# Shaping a Minibinder for an Alcaligenaceae Cupin

The target is a cupin from Alcaligenaceae, possibly one domain of a larger protein. Its site spans β-strands and adjoining loops, where exposed hydrophobic side chains lie among charged ones.

Target sequence: MTIQKFAQLEVPGLLGEKEVHPGSLGDVKAETRSLDVTIANRPGCETGFWECTPGSFPRTIKSGEIMHILAGAGSFQPEDGDKVNFAAGDTLFFPADTRGLWEIRETVRKLYVMV

Starting minibinder, 94 residues: DDEHKLARRYRNMSRAARENEARQTAIVRAVEGIMRQMGREGMSADLAERLLKAILAKVAPLLSEEPRVYLTVKIKQLVEELRAREASGGGANQ

Co-folded model of the target and the binder:
């Protein structure tokens, strides 16, 4: 059993290639990169790092998600409820079936855990 | 999570599924065009809200969840912007 460490300065170099976010419906096309992290003996745990350049796209967070914002800034506007602004250092806890619009203003990097 | 692997799934979509997504994107673009015109002409917030909600009700059956969520939020944002302009302009002229 091996403890995995990701120094945050090294994470951008470990992310995959940029790909256009297929849900980008605004004028600016967001691009994403990700790194999935596998935790031994927990095959159902979906976790890792994700980056997204500025843009706007809808998302439904089906199962719930914990996000810690490592860099960047933006907002999430739920269909029902108040806009949530966030920046580096913030932690977001999303209930299952949260629906809304991401608006990324500065390239975001996050640690995510699906719950 | 769907978001973190979206690009891979999109690359694996069939031609029919991609064509359907393109049609939905065209609907979204058309509604956005209408919204930009409403904003440029300074349509009243109440009128814009009524018209856009009626339009959304007509197109929503043709849209999957994510394009519908996108339009729902963009309509909310435009209506809020128009209301804010009315409050500012109304105060200046009254």
């Amino acid at each position: 059993m091996t403890i995995q460490k990701f120094a945050q300065l090294e994470v951008p170099g470990l992310l995959g290639e940029k790909e256009v976010h297929p849900g980008s419906l605004g004028d600016v096309k967001a691009e994403t990169r990700s790194l999935d992290v596998t935790i031994a003996n927990r095959p159902g745990c979906e976790t890792g790092f994700w980056e997204c350049t500025p843009g706007s796209f809808p998302r439904t967070i089906k199962s719930g998600e914990i996000m810690h914002i490592l860099a960047g800034a933006g907002s999430f506007q739920p269909e029902d409820g108040d806009k949530v602004n966030f920046a580096a250092g913030d932690t977001l806890f999303f209930p299952a079936d949260t629906r809304g619009l991401w608006e990324i203003r500065e390239t975001v990097r996050k640690l995510y855990v699906m719950v | 999570d769907d978001e973190h692997k979206l690009a891979r799934r999109y690359r694996n979509m069939s031609r029919a599924a991609r064509e359907n997504e393109a049609r939905q994107t065209a609907i979204v673009r058309a509604v956005e065009g209408i919204m930009r015109q409403m904003g440029r002409e300074g349509m009243s917030a109440d009128l814009a809200e009524r018209l856009l909600k009626a339009i959304l009700a007509k197109v929503a059956p043709l849209l999957s969840e994510e394009p519908r969520v996108y339009l729902t939020v963009k309509i909310k944002q435009l209506v809020e912007e128009l209301r804010a302009r009315e409050a500012s302009g109304g105060g200046a002229n009254q």

The binder's N-terminal loop and helix 1 lie against target E19, P22, W50 and R59. Helix 2 passes target L25, and helix 4 covers target P58, R99 and L101. Nothing here is measured in a lab: structures and outcomes alike come from computational prediction.

Each mutant is built from and compared with the template, meaning the best design so far. Swaps always refer to the binder.

## Mutant 1

Problem: What follows from K5→G + E65→R + Y70→I + K74→E, in the N-terminal loop and helix 4?

Solution: The mutant ranks far worse and cannot be placed reliably on the target. In the template, binder Y70 rests against target L25, P58 and L101, while binder E65 hydrogen-bonds to target T60 and pairs with target R99. Both lysines only graze the target. Losing the aromatic ring and putting a positive charge near that arginine are plausible causes, but neither is isolated. The starting design remains the template.

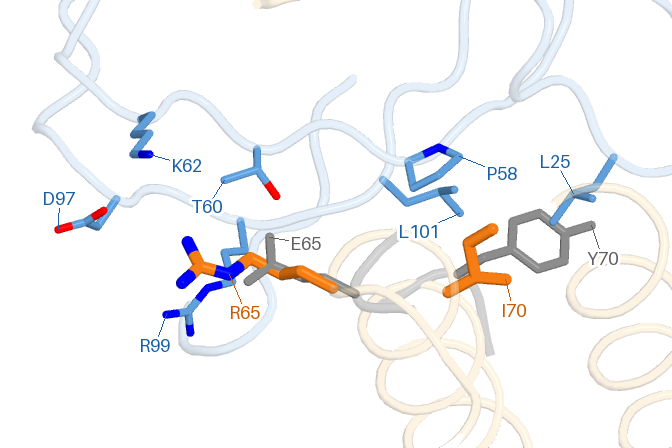
Y70→I and E65→R, with old side chains in gray, new ones in orange, and target residues including L25, P58, R99 and L101 in blue. In every panel, a dashed line is a polar contact in that particular model; the description keeps to bonds found in a majority of the models.

## Mutant 2

Problem: How does D1→A + E3→A + L6→V + E65→K fare, altering the N-terminal region and helix 4?

Solution: It is a poorer predicted binder. Binder position 3 loses contact with target W50, and position 6 no longer reaches target R59. Binder K65 faces target R99 with a like charge where there was a salt bridge, and binder R68 loses its bridge to target E79. Reduced packing and repulsion may both contribute.

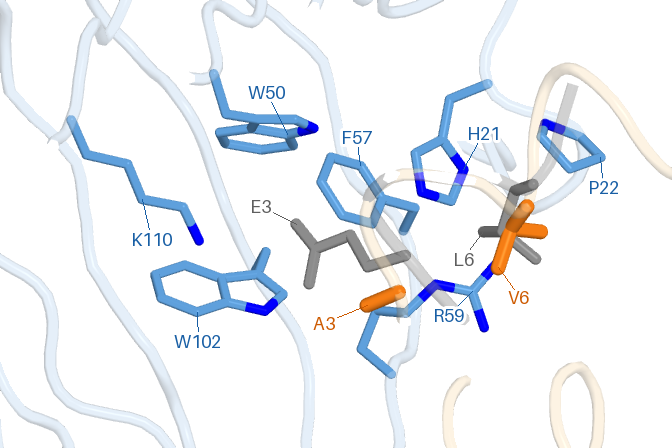
E3→A and L6→V near target H21, P22, W50 and R59.

## Mutant 3

Problem: What does E21→F do in helix 2?

Solution: It is predicted to be tolerated, without real gain. Like the glutamate, the phenylalanine only skims target P22, so it probably buries little surface. Binder D1 gains a backbone hydrogen bond to target R59, but the template stays.

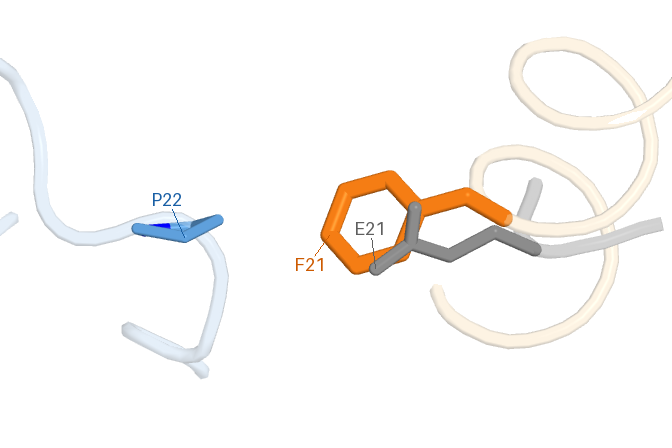
E21→F beside target P22.

## Mutant 4

Problem: How does K76→L in helix 4 compare?

Solution: It ranks about the same and is not kept. Leucine preserves the packing against target Q77 but cannot donate lysine's hydrogen bond to the backbone of target G81. That bond appears dispensable here.

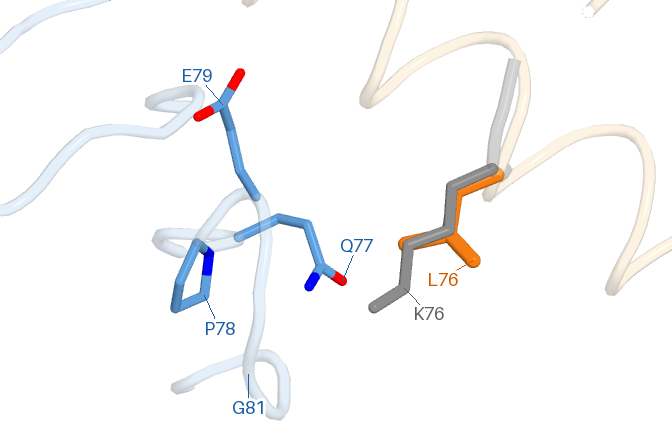
K76→L with target Q77, P78, E79 and G81.

## Mutant 5

Problem: What is the effect of V73→T, also in helix 4?

Solution: The swap is expected to hurt. Threonine resembles valine in shape and still meets target Q77 and L101, but it replaces a methyl with a hydroxyl, which may be costly to bury beside a leucine. Binder Q77 also loses its hydrogen bond to target E103. Farther away, binder D1 pairs with target K62, while binder R9 approaches the like-charged target R59.

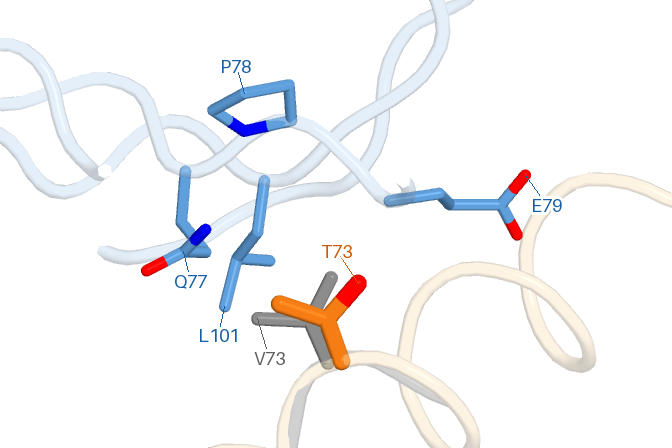
V73→T facing target Q77, E79 and L101.

## Mutant 6

Problem: What happens when D1→K reverses the first side chain's charge?

Solution: The mutant is a comparable predicted binder, so the template stands. Aspartate only brushes target R59, whereas the lysine residue makes a backbone hydrogen bond to it. Such a bond needs no particular side chain, which may explain the indifference to charge.

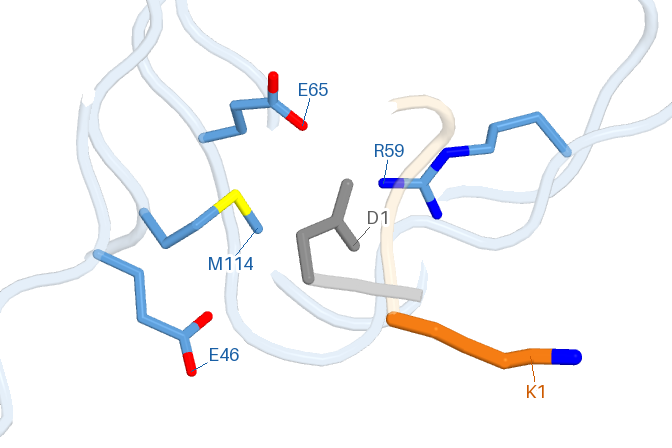
D1→K near target E46, R59, E65 and M114.

## Mutant 7

Problem: Where does R29→K, in helix 2, rank?

Solution: It ranks level with the template and is set aside. Arginine hydrogen-bonds to the backbone of target L25, while the shorter lysine hardly reaches that loop. Binder V73 gains contact with target E79, so the lost bond may be either minor or compensated.

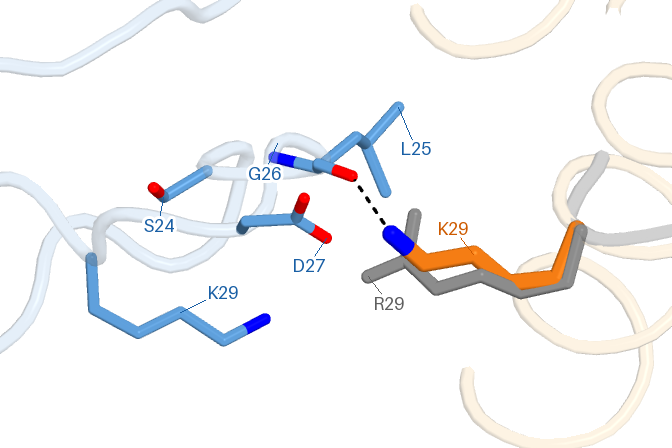
R29→K beside target L25, G26 and K29.

## Mutant 8

Problem: What comes of L6→P, near the start of helix 1?

Solution: It is predicted to be advantageous. Leucine lies against target P22 and R59, whereas proline nestles against target H21 and P22. Binder H4 also gains a backbone hydrogen bond to target W50. Proline restricts the backbone and often fits a helix's first turn, so it may steady the neighboring loop. This mutant becomes the template.

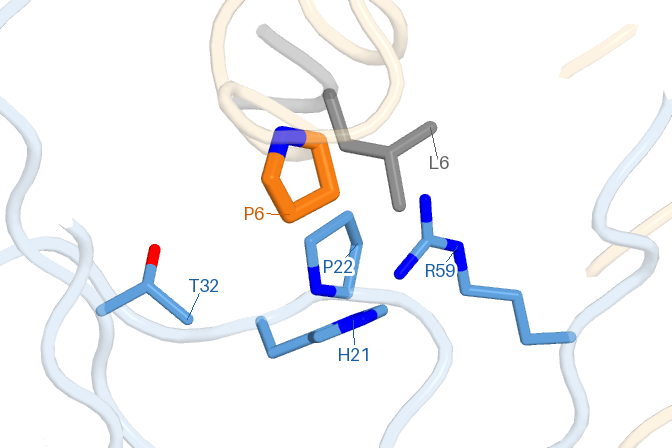
L6→P with target H21, P22, T32 and R59.

## Mutant 9

Problem: How does the design respond to R36→K in helix 2?

Solution: The swap is expected neither to help nor to hurt, and is not carried forward. Neither side chain holds a lasting contact with the target, and the positive charge is preserved.

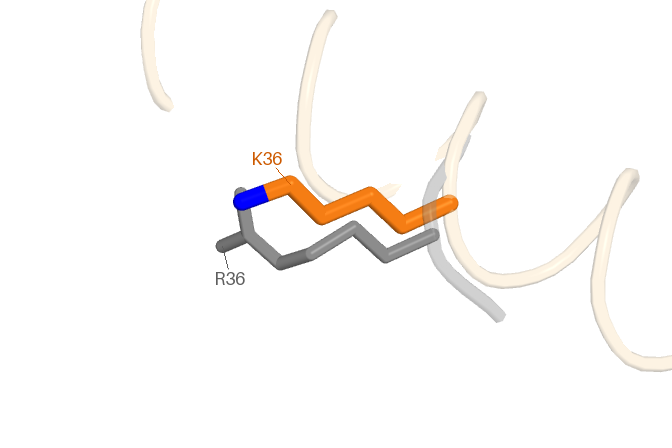
R36→K, with no target residue close enough to draw.

## Mutant 10

Problem: What results from H4→N + R11→Q + V69→T + Q77→H, across the N-terminal loop and helices 1 and 4?

Solution: The result is a far poorer predicted binder. Binder N4 keeps histidine's contacts with target K110 and Y112 but loses those with target W50 and E65. Neutral binder Q11 gives up the salt bridge to target E19. Binder T69 retains valine's packing and adds a hydrogen bond to target E79, while binder position 77 switches its hydrogen bond from target E103 to target Q77. The losses at positions 4 and 11 look the likeliest causes, though the swaps cannot be separated.

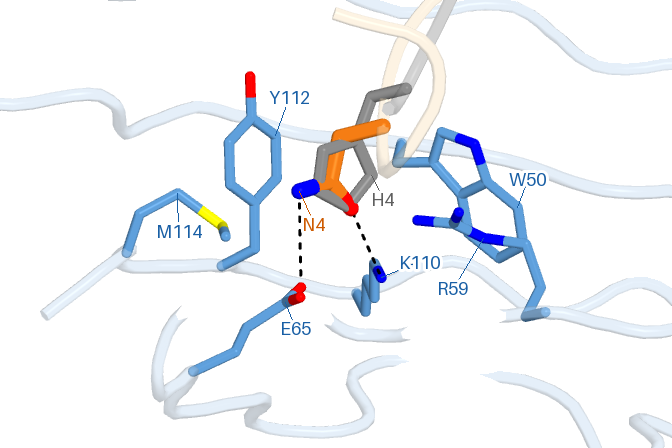
H4→N among target W50, E65, K110 and Y112.

## Mutant 11

Problem: What does E3→G do in the N-terminal loop?

Solution: It is predicted to be damaging. In this template, binder E3 forms a salt bridge with target R59, despite lying near the acidic target E65. Glycine leaves only glancing contacts, and binder K76 loses its bond to target G81. The missing charge pair and a more flexible loop could explain the cost in this setting.

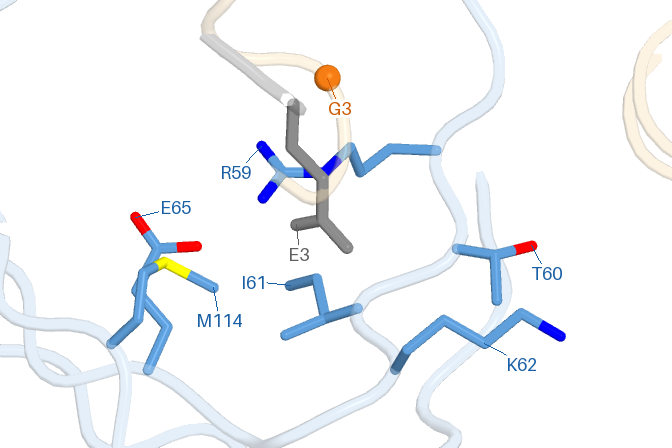
E3→G near target R59, K62 and E65.

## Mutant 12

Problem: How does N20→D in helix 2 fare?

Solution: It ranks about the same, leaving the template unchanged. Neither residue engages the target consistently, so the added negative charge presumably has little to act on.

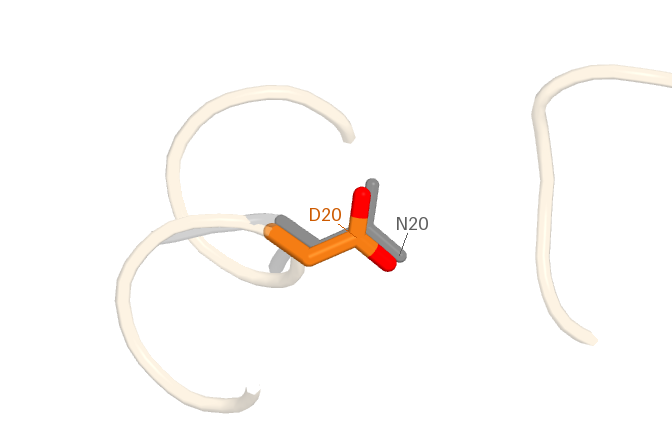
N20→D, with no target residue within drawing range.

## Mutant 13

Problem: What is the effect of E32→Q + E66→L + Y70→E + K76→R, in helices 2 and 4?

Solution: The combination is expected to hurt greatly, and no dependable bound arrangement emerges. In the template, binder E32 grazes target L25, binder E66 leans on target P58, and binder K76 bonds to target G81. Y70→E would put a carboxylate where the ring covers the hydrophobic target L25, P58 and L101. Mutant 1 also loses this tyrosine and fares similarly, which suggests its importance without isolating it.

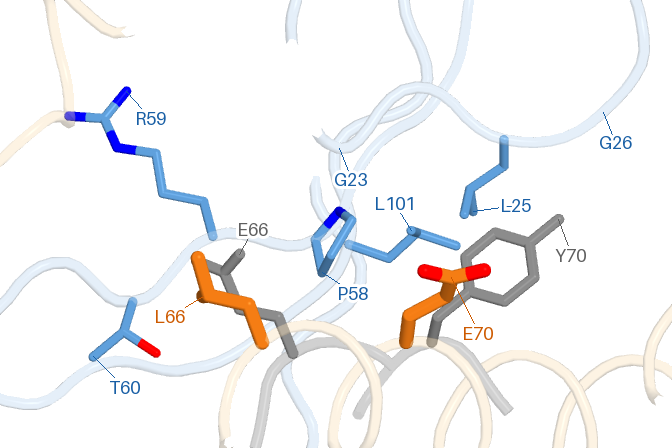
Y70→E and E66→L with target L25, P58, R59 and L101.

## Mutant 14

Problem: What is the effect of E3→G + E21→F + P67→K + T72→R, in the N-terminal loop and helices 2 and 4?

Solution: This is a far better predicted binder, and all four swaps enter the template. Binder R72 forms a salt bridge with target E79, which threonine scarcely reaches, although it also nears the positive target R99. Binder F21 now settles against target P22, while binder K67 and G3 only brush the target.

Elsewhere, binder V28 packs against target L25, binder Y70 hydrogen-bonds to that leucine's backbone, and binder D1 pairs with target R59, perhaps replacing binder E3. Hydrogen bonds to target T60 and E103 disappear.

Alone, E3→G ranks worse, and E21→F is neutral on the earlier template. The gain may therefore come from the new arginine, from removing a proline in helix 4, or from the swaps acting together.

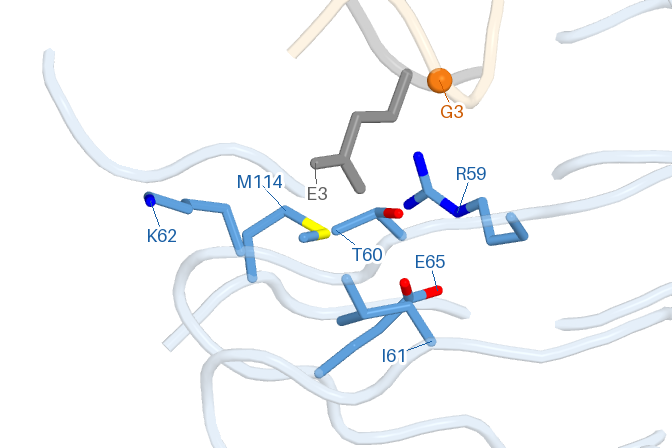
E3→G near target R59, K62 and E65.

## Mutant 15

Problem: What does R36→K do in helix 2 of this template?

Solution: It is again predicted to be tolerated, and is not adopted. Lysine now forms a salt bridge with target D27, where arginine has no stable partner. An exposed charge pair competes with water, which may be why this one adds so little.

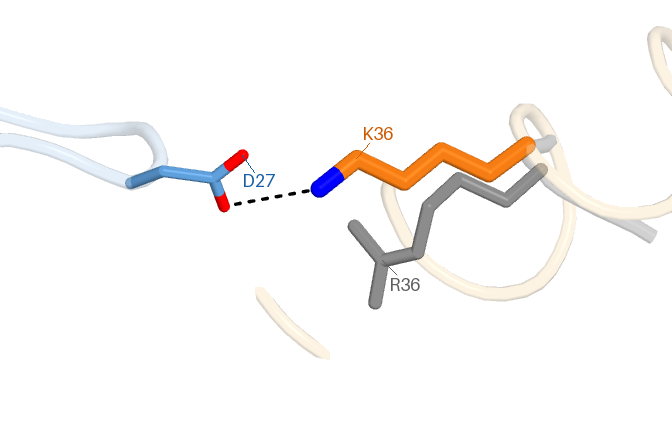
R36→K beside target D27.

## Mutant 16

Problem: How does K5→H in the N-terminal loop compare?

Solution: It ranks alongside the template, which stays. Lysine hydrogen-bonds to target S34 and forms a salt bridge with target D36. Histidine hydrogen-bonds to both and rests against the aspartate, apparently an even trade, although binder D1 loses its backbone bond to target E46.

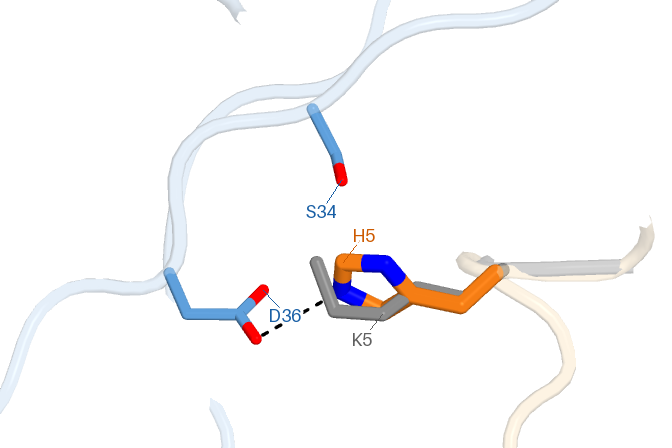
K5→H with target S34 and D36.

## The resulting design

The best design is mutant 14, carrying E3→G + L6→P + E21→F + P67→K + T72→R. It ranks far better than the start, and its interface is predicted with confidence.

Final sequence: DDGHKPARRYRNMSRAARENFARQTAIVRAVEGIMRQMGREGMSADLAERLLKAILAKVAPLLSEEKRVYLRVKIKQLVEELRAREASGGGANQ

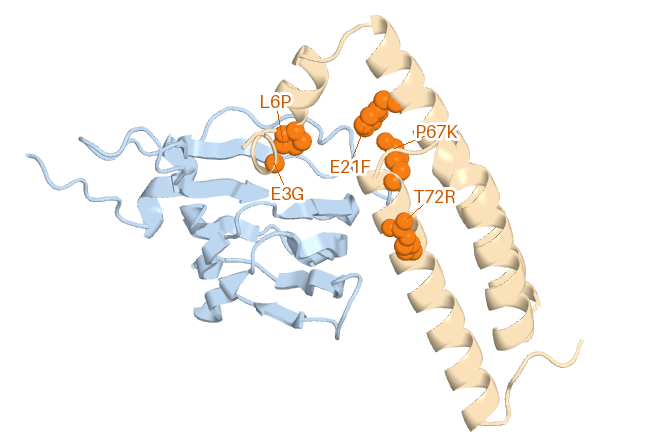
The final complex, with the target in pale blue, the binder in pale orange, and side chains that differ from the start as orange spheres.

## What this target wants

The predictions favor a hydrophobic center on binder helix 4: an aromatic Y70 over target L25, P58 and L101, flanked by compact nonpolar side chains at binder positions 69 and 73. Of these, only position 73 is tested alone. Around that center they favor complementary charges, with binder E65 facing target R99, binder R72 facing target E79, and binder K74 facing target E103.

Near the N-terminus, they favor proline at binder position 6 against target H21 and P22, with binder F21 joining from helix 2 in the best design. Grouped swaps also point to a histidine at position 4, which combines packing against target W50 with hydrogen bonding, and to an arginine at position 11 for target E19. An acidic partner for target R59 seems useful, whether at binder position 3 or 1. Binder positions 5, 20, 29, 36 and 76 accept the swaps tried.

The predictions argue against a polar side chain at binder position 73 and, less directly, against losing the rings at 4 and 70 or placing a positive charge at 65.